# Editing a nanobody against a DUF2007 domain-containing protein

The target is a DUF2007 domain-containing protein from Roseibacillus.

Target sequence: MKELFRHHDHAKVGLLESILTEAGIEIFLRNRNLTMSGLSEIPIPEFYPAICVVNEEDEERALQIVSTFLEDEKRPLGEDWTCPSCKESVPDSMSECWNCQTAAEPVG

Starting nanobody, numbered sequentially along the chain: QVQLVESGGGSVQAGGSLRLSCVASGDTSYILLMGWFRQAPGKEREGVAALSTYDGSTYYADSVKGRFTVSLDNAKNTVYLQMNSLKPEDTALYYCAAAEEYLPGSLRPSLWDYWGQGTQVTVSA

Computed backbone of the complex, before any changes:
Amino acid sequence: MKELFRHHDHAKVGLLESILTEAGIEIFLRNRNLTMSGLSEIPIPEFYPAICVVNEEDEERALQIVSTFLEDEKRPLGEDWTCPSCKESVPDSMSECWNCQTAAEPVG
Amino acid sequence: QVQLVESGGGSVQAGGSLRLSCVASGDTSYILLMGWFRQAPGKEREGVAALSTYDGSTYYADSVKGRFTVSLDNAKNTVYLQMNSLKPEDTALYYCAAAEEYLPGSLRPSLWDYWGQGTQVTVSA
């Protein structure tokens, strides 16, 4: 059994548990019932809810499902852009191309 | 808000070594992964190495496995990348990154939350 995903947000972990279960992947959730009373103000990763994949053959598929969910969650904020001048892929965090310093085109 | 500042980049001959450092500051209490990415001209940004701040697990791209070592100094909030046996194809802008999700073995840039500005590494033939 391998730990696949750990995060302090119980709602996010619970949603992923549901998604994985609906996909037919057997999982085990660690720390499901730990209350955050008194600890909710102090982040302690050992107490975060964690999803474990029971069957080793499901690990890669489960990782793909979780990765797709996280990418969709972050999509509006973080897609790379293509430099119109040199065609290099540029991280969203940069307002100029790292290769040729062409500014990102305004959207819309 | 998490700030990441890289240092230690530079020029070196093939076969040489460099050590990159990344200091994390700000609201770092939720960080579960720290790692290194790189981007060379004509290539996509690619993951190099990652380390879990929670259990110390490490993950490496196949292209650097055995040559690069990622490590963490919790007392200094600093992640390191020791790069040995450097090759010209290791030439790139190296980024420090951090994530609040634990997702083992994931070196996909889209899954990482915070990014540094990068430090240049150049390896001459």

All structures and changes in binding described here are computed predictions, and none has been checked by experiment.

## R108K

R108K, in the nanobody's CDR3, comes out level in the prediction with the starting design, which serves as the baseline. The arginine hydrogen-bonds to target S67 and forms a salt bridge with E71 on the same helix. Lysine keeps the positive charge but only grazes target Q64, S67 and E71. Since losing both bonds has no clear cost, they probably contribute little. The edit is not kept.

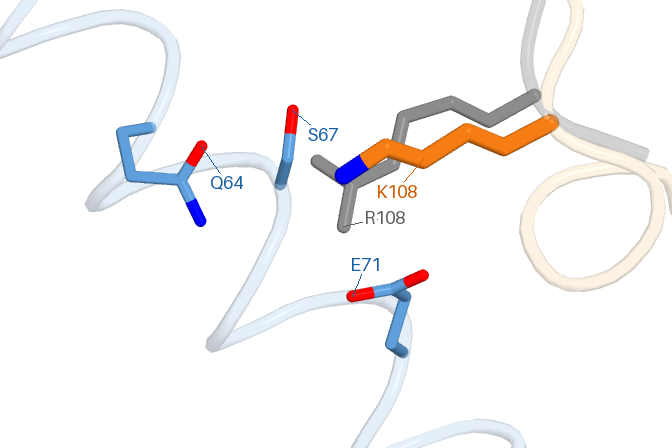
R108K beside target Q64, S67 and E71, with the old side chain in gray, the new one in orange and target residues in blue. These views use one predicted model apiece and draw its polar contacts as dashes; a bond that most other predictions lack is treated as absent in the text.

## Y102W and D113K

The CDR3 mutant Y102W/D113K ties with the baseline by the score. Y102 packs against target E3 and R6, whereas tryptophan packs against E3 and L4. Both make a backbone-to-backbone hydrogen bond with target R6. The charge reversal at 113 removes a salt bridge to target K74. Binder E101 also loses its bridge to K74, and binder L111 its packing on target E71. These losses may be minor or offset by the larger ring. Neither edit is retained.

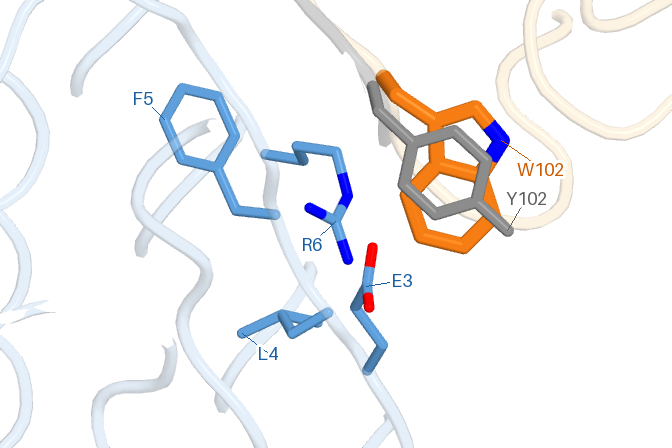
Y102W with target E3, L4, F5 and R6.

## S29I and L103I

Combining S29I in CDR1 with L103I in CDR3 leaves the predicted standing unchanged. Position 29 rests on target P43 as either serine or isoleucine. At 103, packing shifts from target L63 and V66 to F5 and L70, while binder P104 picks up L63. One set of hydrophobic contacts seems to substitute for another, and the baseline stays.

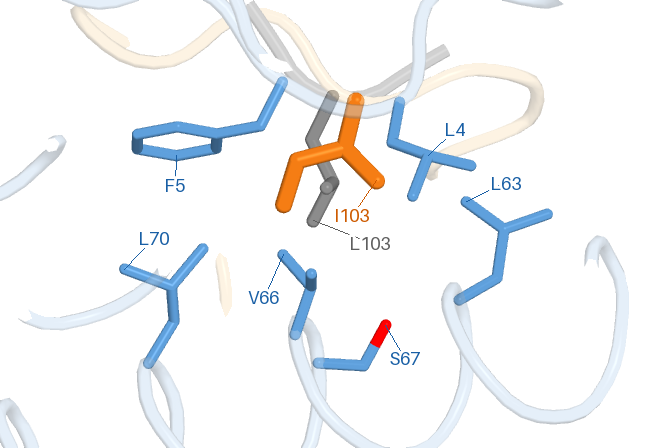
L103I among target L4, F5, L63, V66, S67 and L70.

## L103T

L103T, in CDR3, is neither superior nor inferior by the score. The smaller, more polar threonine gives up leucine's packing on target L63 and V66 and sits only loosely near them and L4, F5 and L70. Leaving a hydrophobic patch less well filled would ordinarily carry a penalty, so the contacts do not explain the tie. Leucine remains.

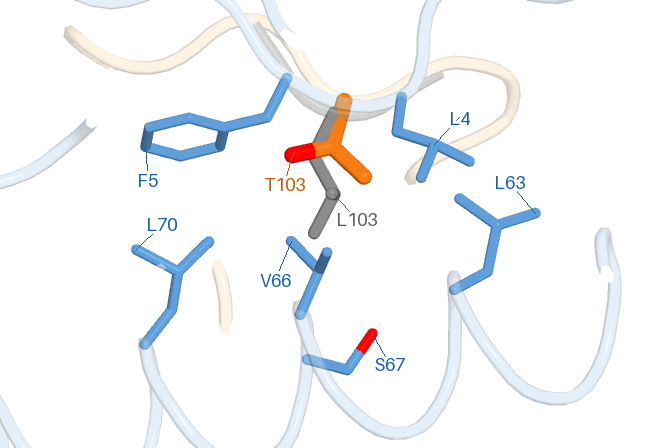
L103T facing target L4, F5, L63, V66, S67 and L70.

## S110N

With S110N in CDR3, the mutant comes out even in the prediction. Serine packs against target E71 and hydrogen-bonds to it. Asparagine could also donate a hydrogen bond, but the modelled pose is too uncertain to show whether it does. The edit is dropped.

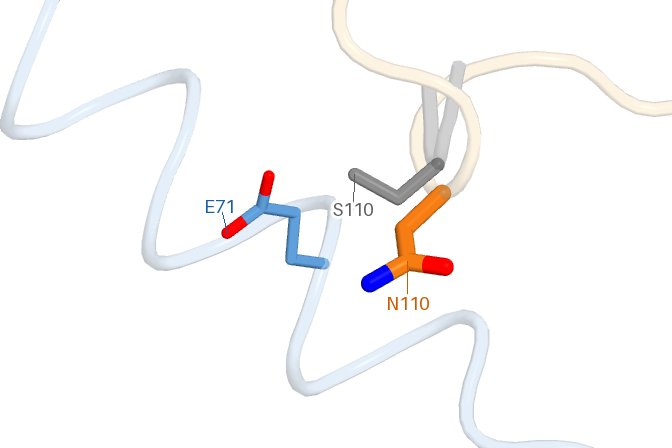
S110N next to target E71.

## E100L and Y102H

The score does not separate the CDR3 mutant E100L/Y102H from the baseline. E100 only brushes target R6, H7 and H8, while Y102 packs on E3 and R6 and pairs with the R6 backbone. The edits remove a negative charge and shrink an aromatic ring, but neither new residue can be placed reliably, so the tie has no structural explanation. Both are set aside.

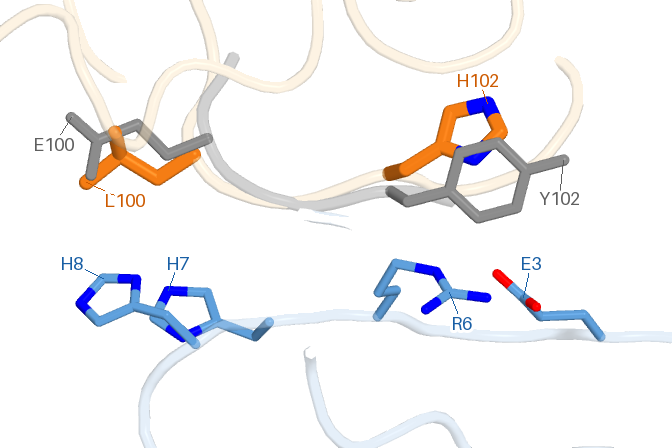
Y102H and E100L with target E3, R6, H7 and H8.

## Y54G and R108P

Y54G in CDR2 together with R108P in CDR3 comes out behind in the prediction. The baseline's Y54 hydrogen-bonds to target R6 and packs on R6 and P45, and its R108 bonds to target S67 and E71. The mutant has no dependable pose. Glycine removes a packing side chain and proline restricts the loop's backbone, so either could be responsible. Neither is kept.

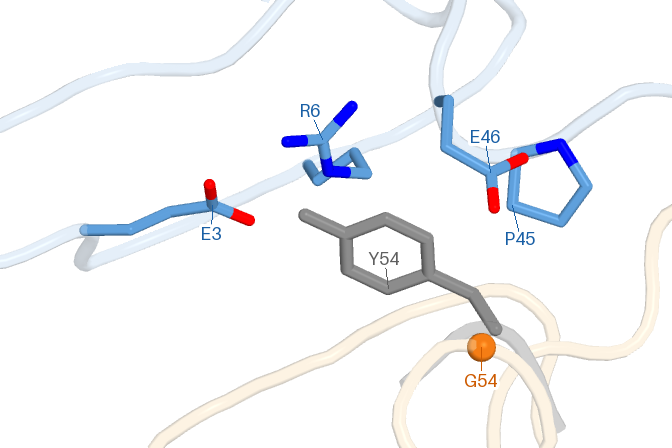
Y54G near target E3, R6, P45 and E46.

## P104K

P104K, in CDR3, is superior by the score. Proline simply packs on target L4. Lysine keeps that contact, adds a backbone-to-backbone hydrogen bond with L4, and reaches target E59 to pack against it and form a salt bridge. Nearby, binder Y102 gains packing on target L4 and F5, and binder E100 gains a backbone hydrogen bond to target H7.

Proline has no backbone NH to donate, so replacing it plausibly lets CDR3 pair more fully with the target's strand. That and the salt bridge appear to outweigh the like charge of nearby target K2 and the loss of binder E101's packing on target L70. This mutant becomes the baseline.

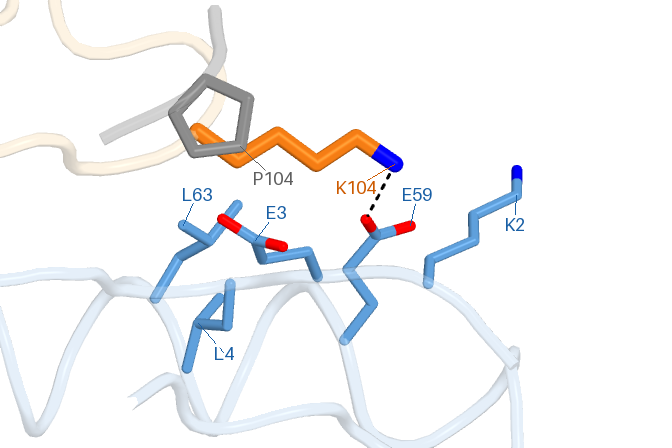
P104K with target K2, E3, L4, E59 and L63.

## S52A

The CDR2 edit S52A makes no clear difference in the prediction. Neither serine nor alanine holds a persistent contact with the target, so the hydroxyl seems dispensable. Binder R108 gains a hydrogen bond to target Q64, with no evident benefit. The baseline keeps serine.

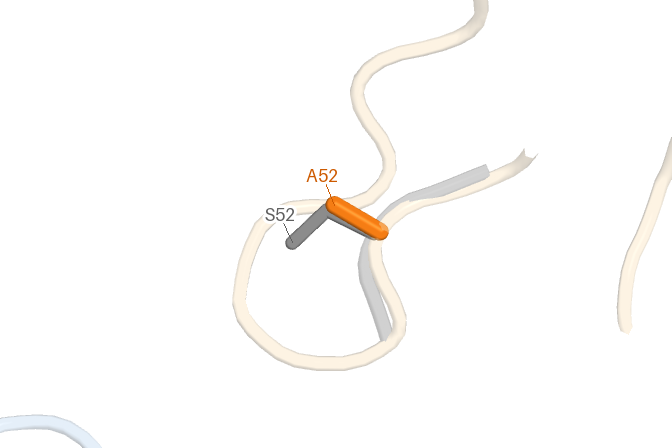
S52A, with no target residue close enough to be drawn.

## L103M

Methionine at CDR3 position 103 is inferior by the score. In the current baseline, L103 packs on target L4 and F5 in the strand and L63, V66 and S67 in the helix. M103 retains only V66 and S67. Leucine may bridge the two elements better than the flexible, unbranched methionine. Threonine lost packing without penalty before P104K, however, so any such requirement may depend on the new loop arrangement. L103M is discarded.

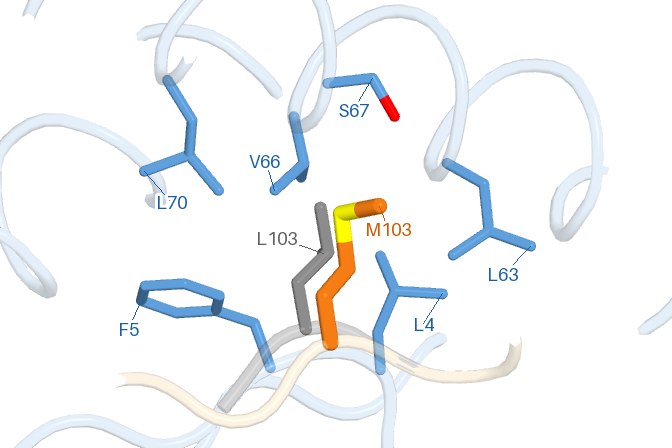
L103M among target L4, F5, L63, V66, S67 and L70.

## E101D

Shortening CDR3's acidic side chain with E101D puts the mutant ahead in the prediction. Both residues pack on target F5, form salt bridges with K12 and K74, and lie near the like-charged E73. Aspartate replaces packing on target H7 with a hydrogen bond and adds packing on L70. One methylene fewer apparently seats the carboxylate better while preserving both bridges. E101D joins P104K in the baseline.

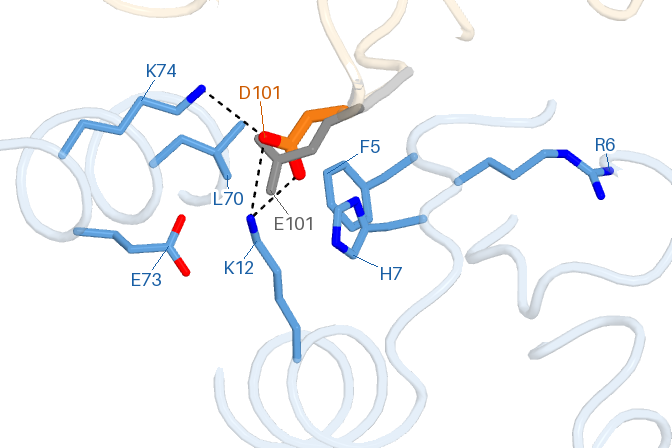
E101D surrounded by target F5, R6, H7, K12, L70, E73 and K74.

## L32Y and R108N

The mutant carrying L32Y in CDR1 and R108N in CDR3 falls far behind in the prediction. L32 packs on target R6, P45 and Y48, and tyrosine keeps all three while adding H7. N108 has a hydrogen bond to target E71 in place of arginine's salt bridge and bond to S67. Binder S110 also loses its hydrogen bond to E71.

R108K shed that position's bonds without clear cost, which casts some suspicion on the bulkier ring at 32, but the two edits are not separated. Both are dropped.

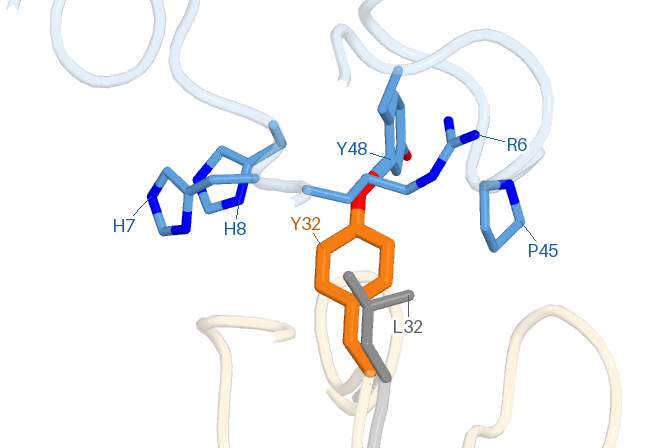
L32Y with target R6, H7, H8, P45 and Y48.

## R108H and L111I

By the score, the CDR3 pair R108H/L111I is on a par with the baseline. Histidine makes no lasting target contact, so arginine's bonds to target S67 and E71 disappear. L111 packs on target S67, L70 and E71, whereas isoleucine keeps only L70, along with the backbone hydrogen bond to K74. This part of the interface seems forgiving, and the bonds from 108 again look optional. Neither edit is carried forward.

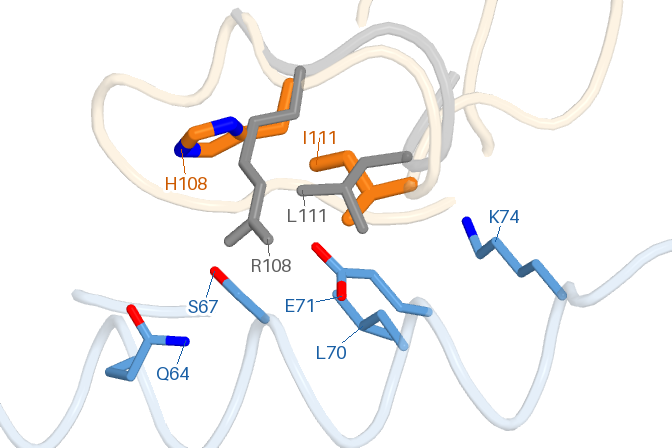
L111I and R108H along target Q64, S67, L70, E71 and K74.

## Y30R and L111H

Y30R in CDR1 with L111H in CDR3 is superior by the score. Y30 packs on target H8, P43 and Y48, and arginine retains only H8. H111 gives up leucine's packing on target E71 but keeps S67, L70 and the backbone hydrogen bond to K74. It also hydrogen-bonds to both the side chain and the backbone of S67. Binder L103 gains packing on target L70.

Histidine can pack and hydrogen-bond at once, which may suit this partly polar helix face, while arginine's charge may complement a target that is acidic overall. This mutant cannot assign the gain to either edit. Both enter the baseline.

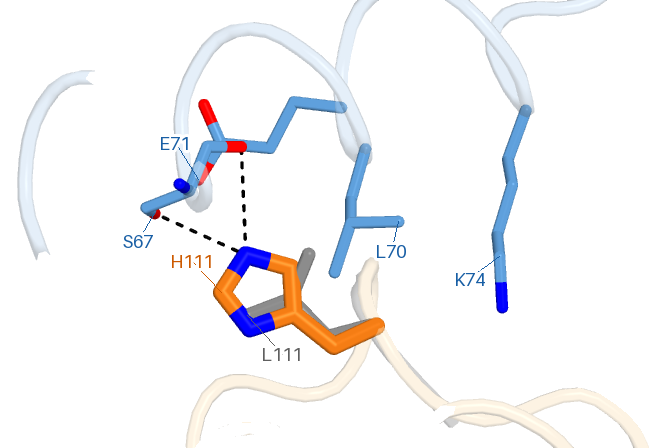
L111H against target S67, L70, E71 and K74.

## S110G

S110G, in CDR3, finishes level in the prediction. In this baseline, serine lies only at the fringe of target E71 and K74, and glycine is similarly marginal to L70, E71 and K74. Binder H111 gains packing on target E71. With little contact to lose, the side chain at 110 appears unimportant. The edit is not adopted.

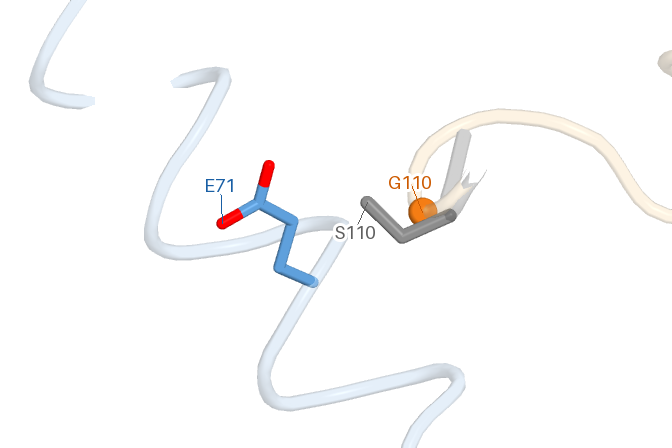
S110G beside target E71.

## Y54V and S106N

Y54V in CDR2 plus S106N in CDR3 comes out ahead in the prediction. Valine loses tyrosine's hydrogen bond to target R6 but still packs on R6, P45 and E46. Position 106 has no stable target contact before or after. Elsewhere, binder Y102 gains packing on target E3, and binder H111 loses its bond to the side chain of target S67.

A compact side chain may supply all the packing needed at 54, something glycine could not offer. Asparagine might instead act through the shape of CDR3, and the contacts do not settle which edit helps. Both pass into the baseline.

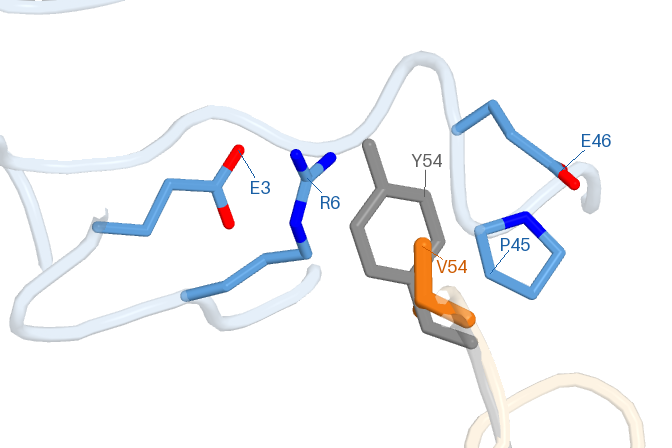
Y54V with target E3, R6, P45 and E46.

## D55S

The CDR2 edit D55S is inferior by the score, and by a wide margin. D55 makes no steady contact with the target, so no lost interface bond explains the drop, and the mutant's pose is unreliable. Aspartate may support the turn that presents neighboring binder V54, though that is conjecture. D55 stays.

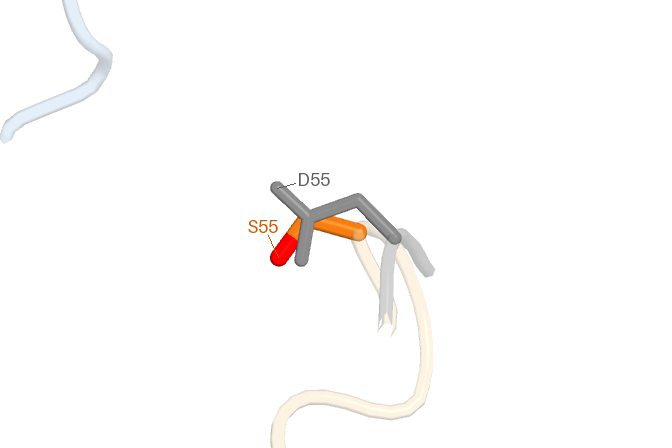
D55S laid onto the baseline's pose, with no target residue close enough to be drawn.

## L32R

L32R, in CDR1, lands far behind in the prediction. Leucine packs on target R6, P45 and Y48, while the arginine mutant cannot be positioned with confidence. A long, positive side chain here would probably crowd the site and repel target R6. The earlier mutant containing L32Y also fared much worse, which is consistent with a preference for a medium-sized nonpolar residue. Leucine is retained.

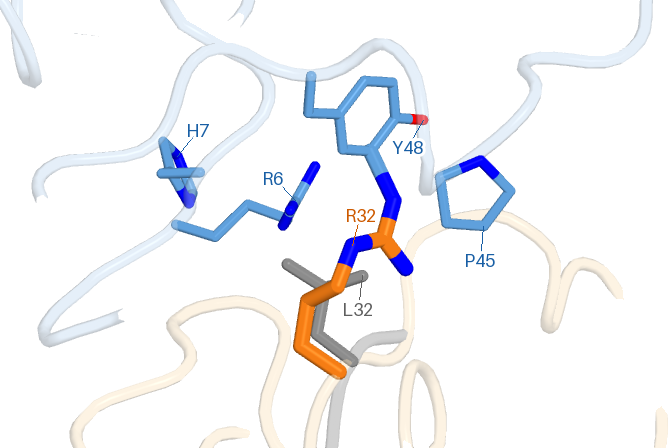
L32R near target R6, H7, P45 and Y48.

## H111L

Restoring leucine in CDR3 with H111L gives a draw by the score. In this baseline, H111 packs on target S67 and L70 and hydrogen-bonds to E71 and the S67 backbone. Leucine packs on all three without those bonds, and binder L103 loses its contact with target L70. Histidine's bonds therefore seem unnecessary here. This hints that Y30R contributed to the earlier joint gain, although the baseline has changed since then. H111 remains.

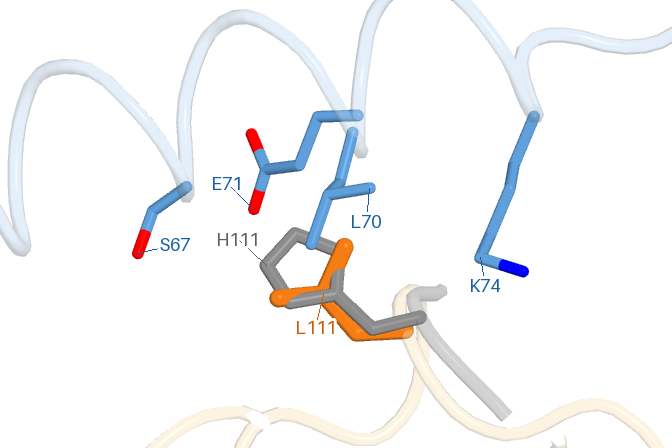
H111L against target S67, L70, E71 and K74.

## The final design

The best design carries Y30R, Y54V, E101D, P104K, S106N and L111H. It comes out far ahead of the starting nanobody in the prediction, and its interface is modelled with confidence.

Final sequence: QVQLVESGGGSVQAGGSLRLSCVASGDTSRILLMGWFRQAPGKEREGVAALSTVDGSTYYADSVKGRFTVSLDNAKNTVYLQMNSLKPEDTALYYCAAAEDYLKGNLRPSHWDYWGQGTQVTVSA

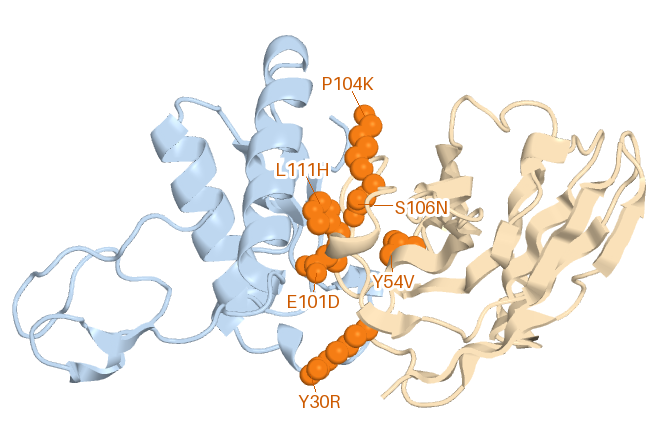
The whole final complex, with the target in pale blue, the binder in pale orange and side chains that differ from the start as orange spheres.

## What this target wants from a binder

The predictions favor a CDR3 that runs along the target's L4–R6 strand and covers the adjoining helix. Binder Y102 and K104 pair with the backbones of target R6 and L4, and lysine is preferred to proline at 104, where it also reaches target E59. A short acid at binder 101 suits target H7, K12 and K74. Between strand and helix, leucine at 103 covers the hydrophobic patch of target L4, L63, V66 and L70.

On the surface around target R6 and P45, the predictions favor modest nonpolar side chains: leucine at binder 32 and, with less certainty, valine at 54. V54, N106, R30 and H111 all arrived in paired edits, so their individual value is unresolved. Binder positions 108, 110 and 111, facing target S67 to K74, are more tolerant, and their hydrogen bonds and salt bridges can often be lost at no predicted cost.

The edits to avoid are arginine and possibly tyrosine at binder 32, methionine at 103, and Y54G combined with R108P. The predictions also strongly favor keeping D55 over serine, even though it has no steady contact with the target.